How does a binder grip a surface that is both acidic and greasy? This site on the TfoX N-terminal domain protein from Collimonas mixes carboxylates, which are costly to bury without polar partners, with hydrophobic side chains. The binder is a nanobody.

Target sequence: MSRNDAIIDYIRELLEPFGAISARRMFGGYGIYHDSVMIGLVADSTLFLKTDELTRPQFAAAGCRPFVTESKGKPIEMSYWSAPEDAMDSANAMTPWARLAYAAAVRKANAKPAPKASKTRSR

Starting nanobody: QVKLEESGGGSVQAGGSLRLSCAASGHLFRIYAMGWFRQVPGKEREGVARIRSGDGNTWYADSVRDRFTISQDNAKNTVYLQMNSLKLEDTAIYYCTLIQRSPSSRTRLEVVWGQGTQVTVSS

Folding the sequences together gives this model.
């Protein structure tokens, strides 16, 4: 199958030691999937990786920024954050971040909906 | 501006060999990968070979694996494609590609394409 998006080809190769990925057009860009779970997206020629509350501090410390979109005219920060700059240099550098993204995606897929914070005060 | 200068194309009989070269010059920043795509008129452009600058890892399309070899000279920002055992179906315009980090963003990728060089394989 011919591919005519060099960025997607590069990202697939960068993620190869982590595992096989597929790209599916969405959101004016591409969704990036591993094991049928969405672990990232490409928008505006930028790779964003799935995060959650457990992993987001690491992305923030690396200087990563959230993907921002609009809903009803207001900006909405998505749970996807840009890949660290140095992770784009090599598959070895990318792999730990891809594992964090996959773990976050799997946790979301497996989690029961958490109840909203109750009005009960905690210490 | 980044410029890609391809050379080494031409006509050859089936079973013969050609060596393509592509030198990058101009406003280079951080090169992530260089490679080759090809296009037969009326068909979609397809990836042929790619080499990652950071770790030297290579990728090849199945149709060219074991016949084509990509290599780089990072001191010259140059990539080469050695094409052996050429077949009629290798006839195409070959485009050099370069992927680098955008000079204007820490996360945005930039793709540069060469003008293409014709390879014609005859029986």
């Amino acid at each position: 199958m011919s591919r005519n998006d060099a960025i997607i080809d590069y990202i697939r190769e960068l993620l190869e030691p982590f595992g096989a990925i597929s790209a599916r057009r969405m959101f004016g860009g591409y969704g990036i999937y591993h094991d049928s779970v969405m672990i990232g997206l490409v928008a505006d020629s930028t790779l964003f990786l799935k995060t959650d509350e457990l992993t987001r501090p690491q992305f923030a410390a690396a200087g990563c920024r959230p993907f921002v979109t609009e809903s009803k005219g207001k900006p909405i920060e998505m749970s996807y954050w840009s890949a660290p700059e140095d992770a784009m240099d090599s598959a070895n550098a990318m792999t730990p971040w891809a594992r964090l993204a996959y773990a976050a995606a799997v946790r979301k897929a497996n989690a029961k909906p958490a109840p909203k914070a109750s009005k009960t005060r905690s210490r | 501006q980044v410029k890609l200068e391809e050379s080494g194309g031409g006509s050859v009989q089936a079973g013969g060999s050609l060596r393509l070269s592509c030198a990058a010059s101009g406003h280079l920043f951080r090169i992530y990968a260089m490679g080759w795509f090809r296009q037969v008129p009326g068909k979609e452009r397809e990836g042929v070979a790619r080499i990652r600058s950071g770790d030297g890892n290579t990728w090849y399309a199945d149709s060219v694996r074991d016949r084509f070899t990509i290599s780089q000279d990072n001191a010259k920002n140059t990539v080469y494609l050695q094409m052996n055992s050429l077949k009629l179906e290798d006839t195409a315009i070959y485009y050099c590609t370069l992927i680098q980090r955008s000079p204007s963003s820490r996360t945005r990728l930039e793709v540069v394409w060469g003008q293409g060089t014709q390879v014609t394989v005859s029986s």

All structures and binding outcomes here are predictions from a model of the interface, not measurements. Numbering is sequential along each chain, with no antibody scheme, and residues are the binder's unless marked as the target's. Each mutant is built on and compared with the reference, the best design so far.

## Mutant 1

What does R30Y/D55N/L109F do to the starting design?

Result: Predicted binding is reduced. In CDR3, F109 reaches more of the target than leucine does, adding Y10 and I11, but in CDR1, Y30 gives up a salt bridge to target D89. N55 makes no lasting contact. Either the lost charge pair or the extra bulk could be responsible.

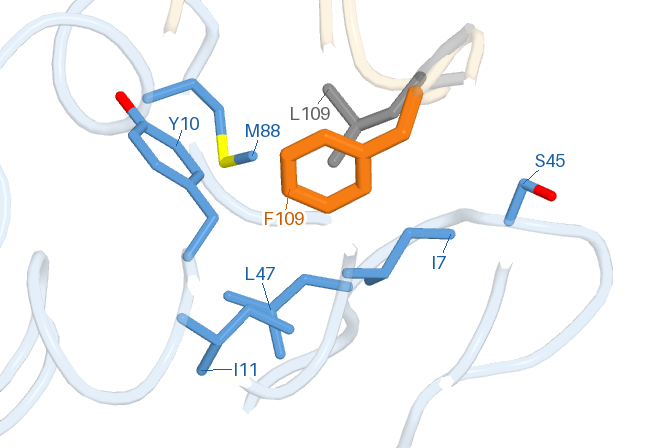
L109F beside target I7, Y10 and M88, with the old side chain gray, the new one orange and target residues blue. Only one of the repeated predictions is pictured each time, with dashes for its possible hydrogen bonds; the description keeps to bonds found in a majority of the models.

## Mutant 2

How does R50S/D55L, in CDR2, fare?

Result: It is predicted to be tolerated, and the reference stays. Salt bridges from R50 to target D9 and E13 give way to a serine hydrogen bond with E13, while L55 finds no partner. Those bridges appear dispensable.

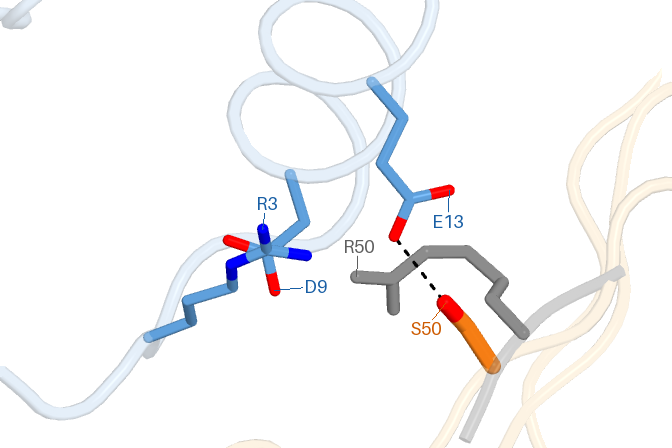
R50S near target D9 and E13.

## Mutant 3

What follows from R30I/Y32N/R108S?

Result: Predicted binding is essentially unchanged, as is the reference. Salt bridges to target D89 and D44 disappear, but N32 in CDR1 hydrogen-bonds to target Y10, D89 and the M88 backbone, which may compensate.

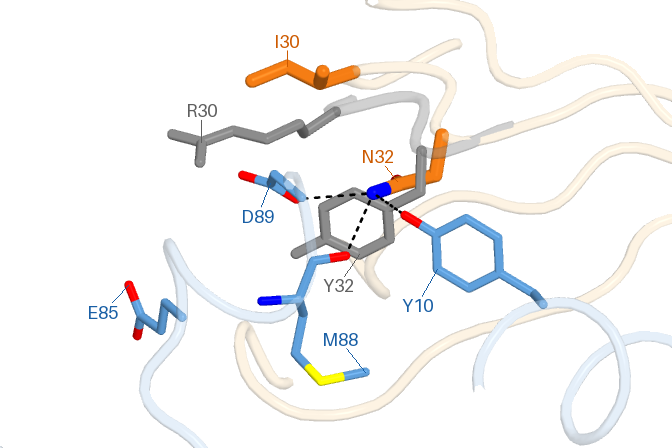
Y32N and R30I with target Y10, M88 and D89.

## Mutant 4

Where does G54S/N57R/V111L rank?

Result: It ranks better and becomes the reference. L111 in CDR3 covers the same target helix residues as valine, A6 and I7, and its greater length may fit more snugly. In CDR2, S54 only grazes target D89 and R57 has no stable partner, so no single mutation clearly explains the gain.

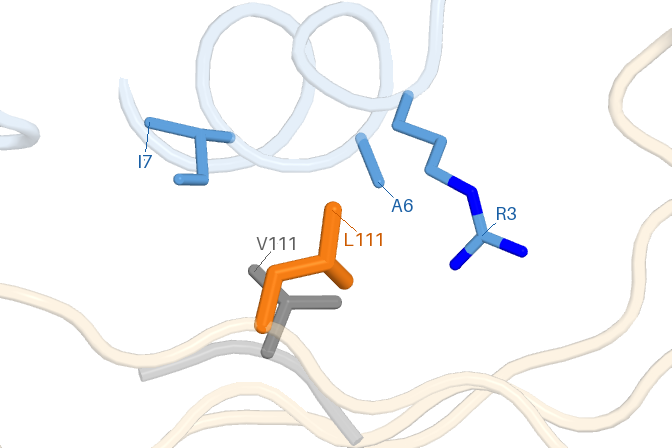
V111L against target A6 and I7.

## Mutant 5

What happens when S104G/R106G puts glycines in CDR3?

Result: Predicted binding is improved, and both mutations are kept. Position 104 stays out of contact, and 106 loses a salt bridge to target E85. However, T107 now rests against target E85 and M88, perhaps because glycine lets the loop settle differently.

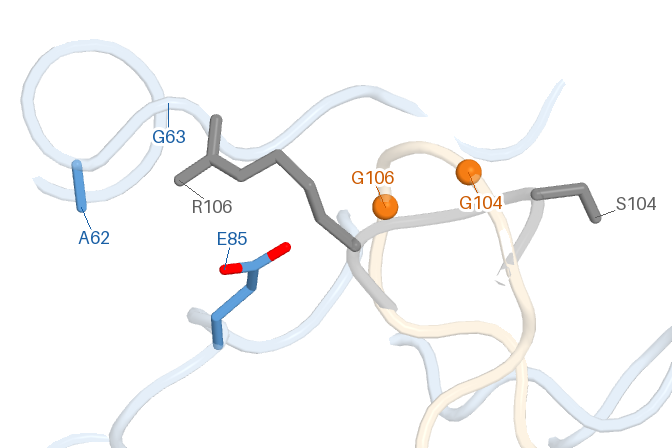
S104G and R106G near target G63 and E85.

## Mutant 6

How does CDR3 respond to R101K/L109R?

Result: The mutant ranks far worse. The model finds no reliable placement for it, so new contacts are unknown. Arginine probably suits the hydrophobic seat of L109, on target I7 and M88, poorly, though lysine may also disturb the bridge from 101 to target E85.

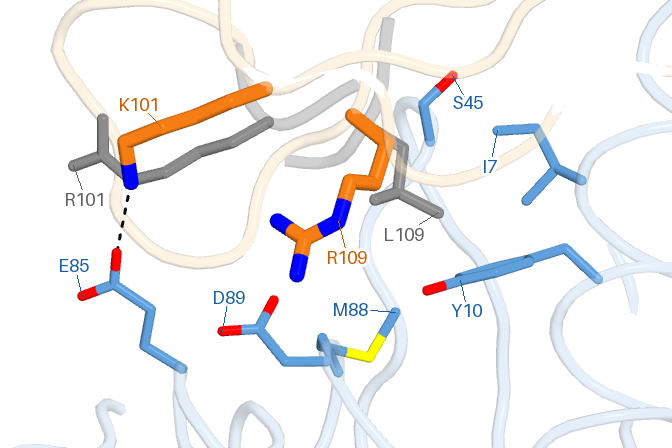
L109R and R101K with target I7, E85 and M88.

## Mutant 7

What is the effect of R50Y/R57N/R108Y?

Result: By the model, the nanobody is much less likely to bind. No dependable complex emerges. In the reference, R50 pairs with target D9 and E13, R57 now with target E16, and R108 with target D44. Shedding so much positive charge while adding rings plausibly mismatches this acidic surface.

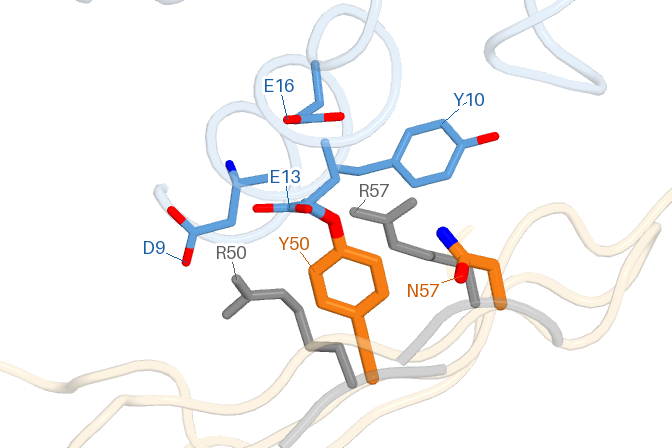
R50Y and R57N with target D9, E13 and E16.

## Mutant 8

What does R101W/T107S do in CDR3?

Result: It is predicted to weaken binding greatly. W101 trades the salt bridge to target E85 for broad packing, and S107 hydrogen-bonds to the target backbone at L47 and A83. The nanobody shifts, however, and Y32 leaves target M88 and D89. New contacts seem to come at the expense of established ones.

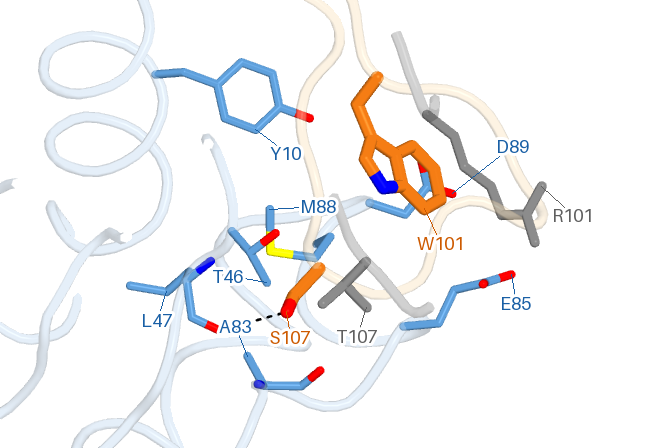
T107S and R101W among target L47, A83 and E85.

## Mutant 9

How does A33G/S53T/R57N/L111V compare?

Result: It ranks worse. G33 loses the packing of alanine against target Y10, and N57 loses the bridge to target E16; either could matter. V111 still meets target A6 and I7, and T53 stays clear of the interface.

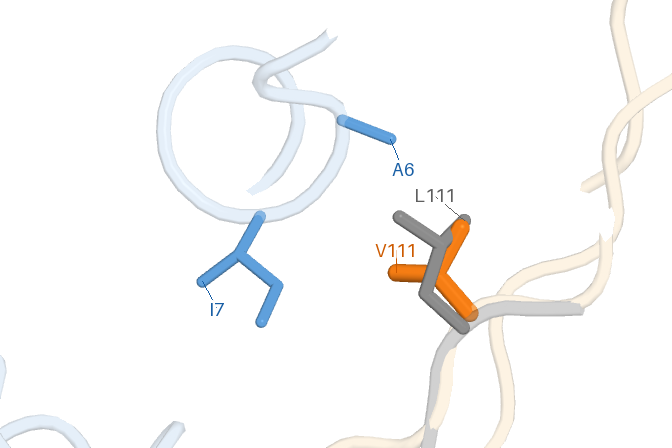
L111V beside target A6 and I7.

## Mutant 10

What comes of R50Y/S54G/G106L?

Result: Predicted binding is sharply reduced. Y50 lies against target D9 without the old salt bridges, G54 loses the hydrogen bond that S54 now makes to the target D89 backbone, and L106 adds little contact. Since mutant 2 tolerates losing those bridges, tyrosine's bulk or the other mutations are likelier causes.

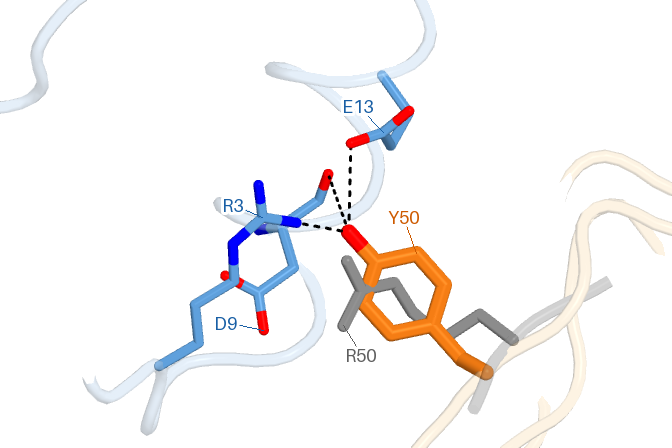
R50Y near target D9 and E13.

## Mutant 11

Where does R30K/Y32I/I99Q/R108Y land?

Result: It ranks far worse. No trustworthy binding geometry is found. Polar glutamine replaces a hydrophobic contact with target A6, I7 and Y10, while the partners of target D89 and D44 also change, so the causes cannot be separated.

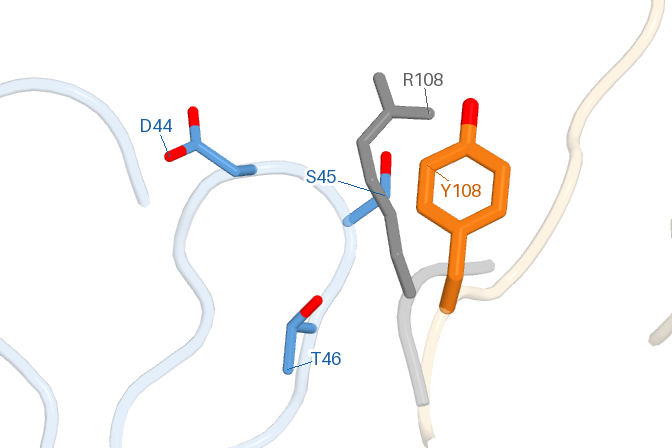
R108Y with target D44, S45 and T46.

## Mutant 12

What if R52S/S54R/R108M/L111R relocates arginines?

Result: The change is predicted to be very damaging. S52 hydrogen-bonds to target E13 but leaves target Y10, and M108 loses its hold on target D44. R54 merely brushes target D89, while R111 lies on nonpolar target A6 and I7. Where a charge sits appears to matter.

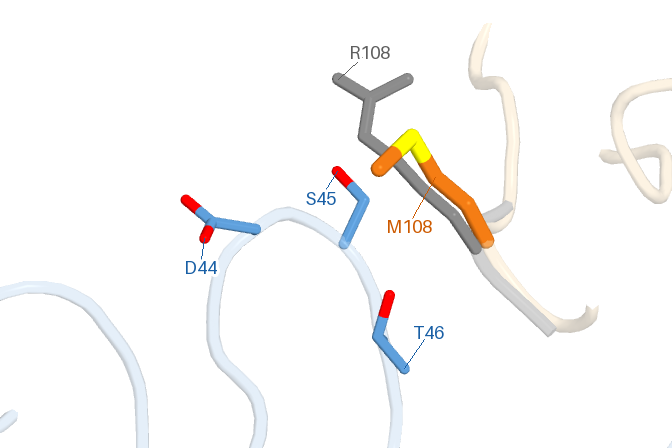
R108M beside target D44, S45 and T46.

## Mutant 13

How does A33N/R50S/I99L/S105R perform?

Result: It is predicted to strengthen binding and becomes the reference. As S50 gives up its bridges, target E13 gains a hydrogen bond from N33 and a salt bridge from R52. Position 33 leaves target Y10, L99 narrows its packing to that ring, and R105 has no settled contact. Framework G47 also bonds to the target R3 backbone. This reorganization may explain the gain.

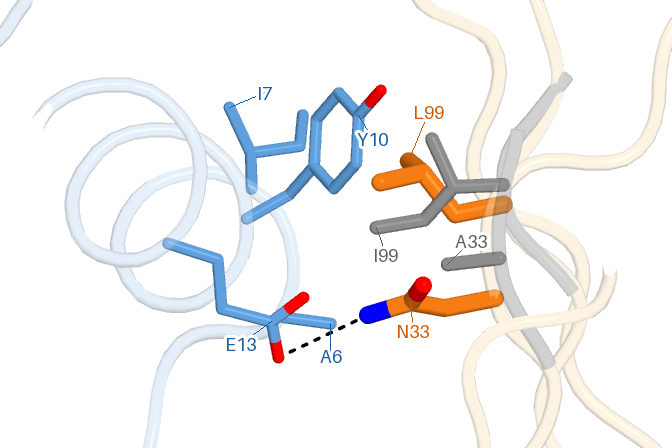
I99L and A33N near target Y10 and E13.

## Mutant 14

What does Y32W/L111I bring?

Result: Predicted binding is greatly reduced. W32 reaches target E13 and L14 but loses tyrosine's packing against target M88 and hydrogen bond to target D89. I111 retains target A6 and I7, making the larger ring the more visible suspect.

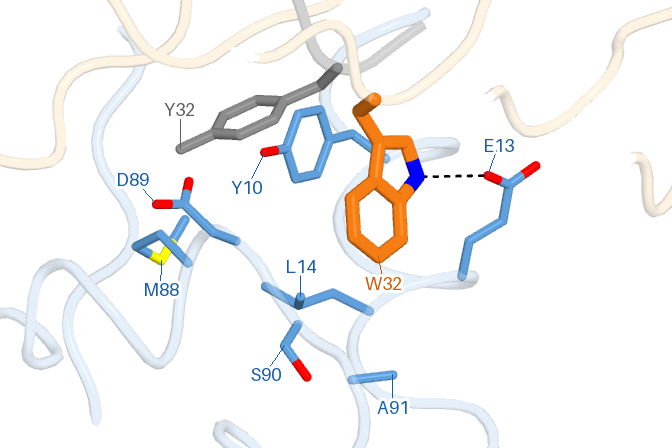
Y32W among target Y10, E13, M88 and D89.

## Mutant 15

How do the smaller side chains of Y32V/R108S fare?

Result: The mutant ranks far worse. V32 retains only target Y10, S108 loses its bonds to target D44, and R101 no longer bridges to target E85. Mutant 3 tolerates R108S alongside N32, suggesting that valine's inability to hydrogen-bond matters, although the backgrounds differ.

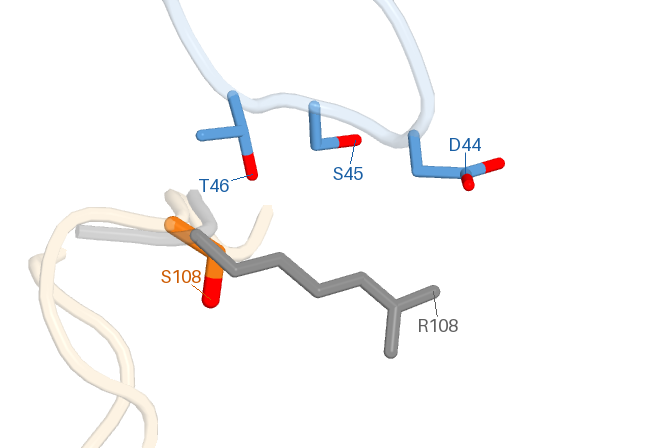
R108S near target D44, S45 and T46.

## Mutant 16

What is the outcome of N33T/L99I?

Result: The pair is predicted to weaken binding. I99 regains target A6 and I7, but target E13 loses both its hydrogen bond from 33 and its bridge from R52. The added packing apparently does not repay that polar loss.

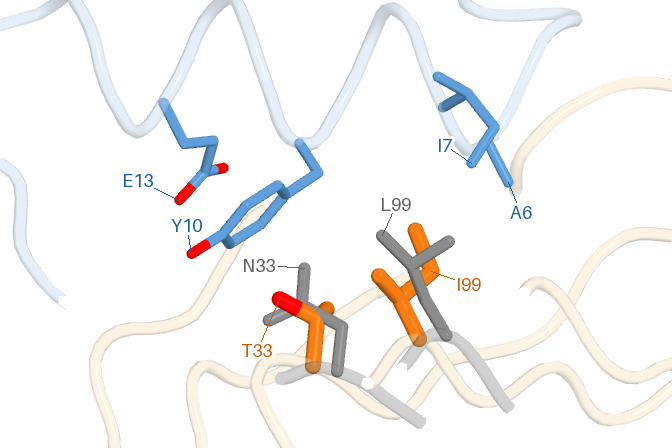
L99I and N33T with target A6, I7, Y10 and E13.

## Mutant 17

What does R105K/G106H/R108H do in CDR3?

Result: Binding is less likely, by the model. K105 skims the surface and H106 reaches target C64 and R65, while H108 lets go of target D44. The nanobody shifts, separating Y32 from target Y10 and breaking the R30 bridge to target D89, so the cost may extend to CDR1.

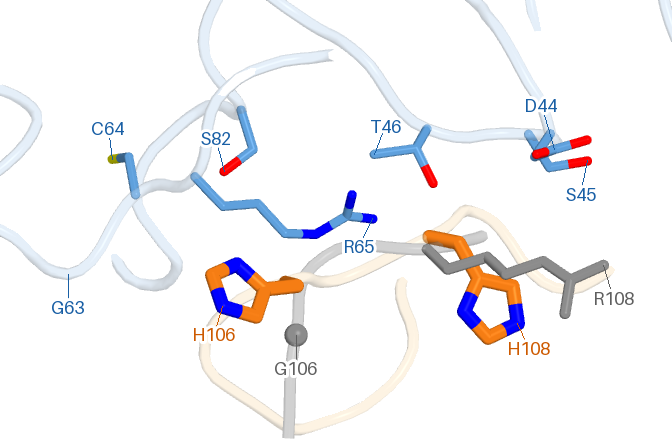
R108H and G106H near target D44, C64 and R65.

## Mutant 18

How does Y32F/G106P/R108H rank?

Result: It ranks far worse. F32 lacks the hydroxyl for bonding to target D89 and slips off target M88. H108 keeps the bond to the target D44 backbone but not the salt bridge. P106 touches target E85, yet may stiffen the loop unfavorably.

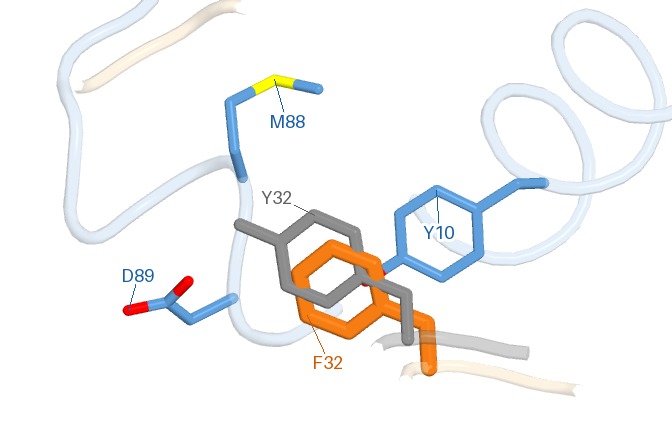
Y32F beside target Y10, M88 and D89.

## What this target wants

The best design is mutant 13, which ranks far better than the start and carries A33N/R50S/G54S/N57R/I99L/S104G/S105R/R106G/V111L.

Final nanobody: QVKLEESGGGSVQAGGSLRLSCAASGHLFRIYNMGWFRQVPGKEREGVASIRSSDGRTWYADSVRDRFTISQDNAKNTVYLQMNSLKLEDTAIYYCTLLQRSPGRGTRLELVWGQGTQVTVSS

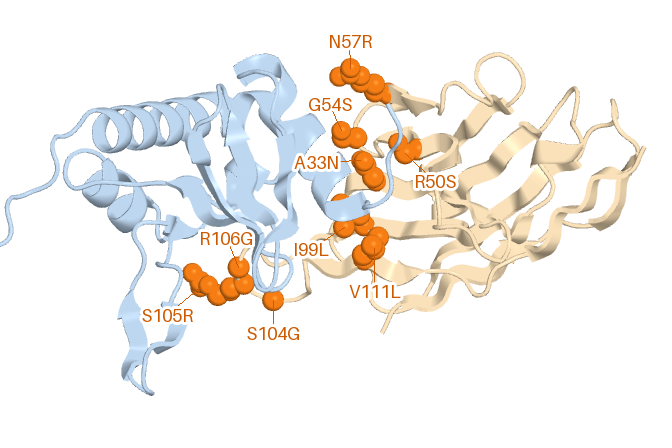
The final complex, with the target pale blue, the binder pale orange and side chains that differ from the start as orange spheres.

The predictions favor an aliphatic center, with L99 on target Y10, L109 on target I7 and M88, and L111 on target A6 and I7. Beside it, Y32 combines packing with a hydrogen bond to target D89, and T107 lies on target E85 and M88, following glycines at 104 and 106.

Around that center, they favor well-placed partners for the target's acids: N33 and R52 for target E13, R57 for target E16, R108 for target D44, R30 for target D89, and R101 for target E85 and D89. The arginines at 50 and 106 can be spared.

They disfavor designs with arginine at 109 or 111, tyrosine at 50, or tryptophan or a purely nonpolar side chain at 32, as well as CDR3 changes that shift the whole nanobody. Because every mutant combines mutations, these preferences at single positions remain inferences.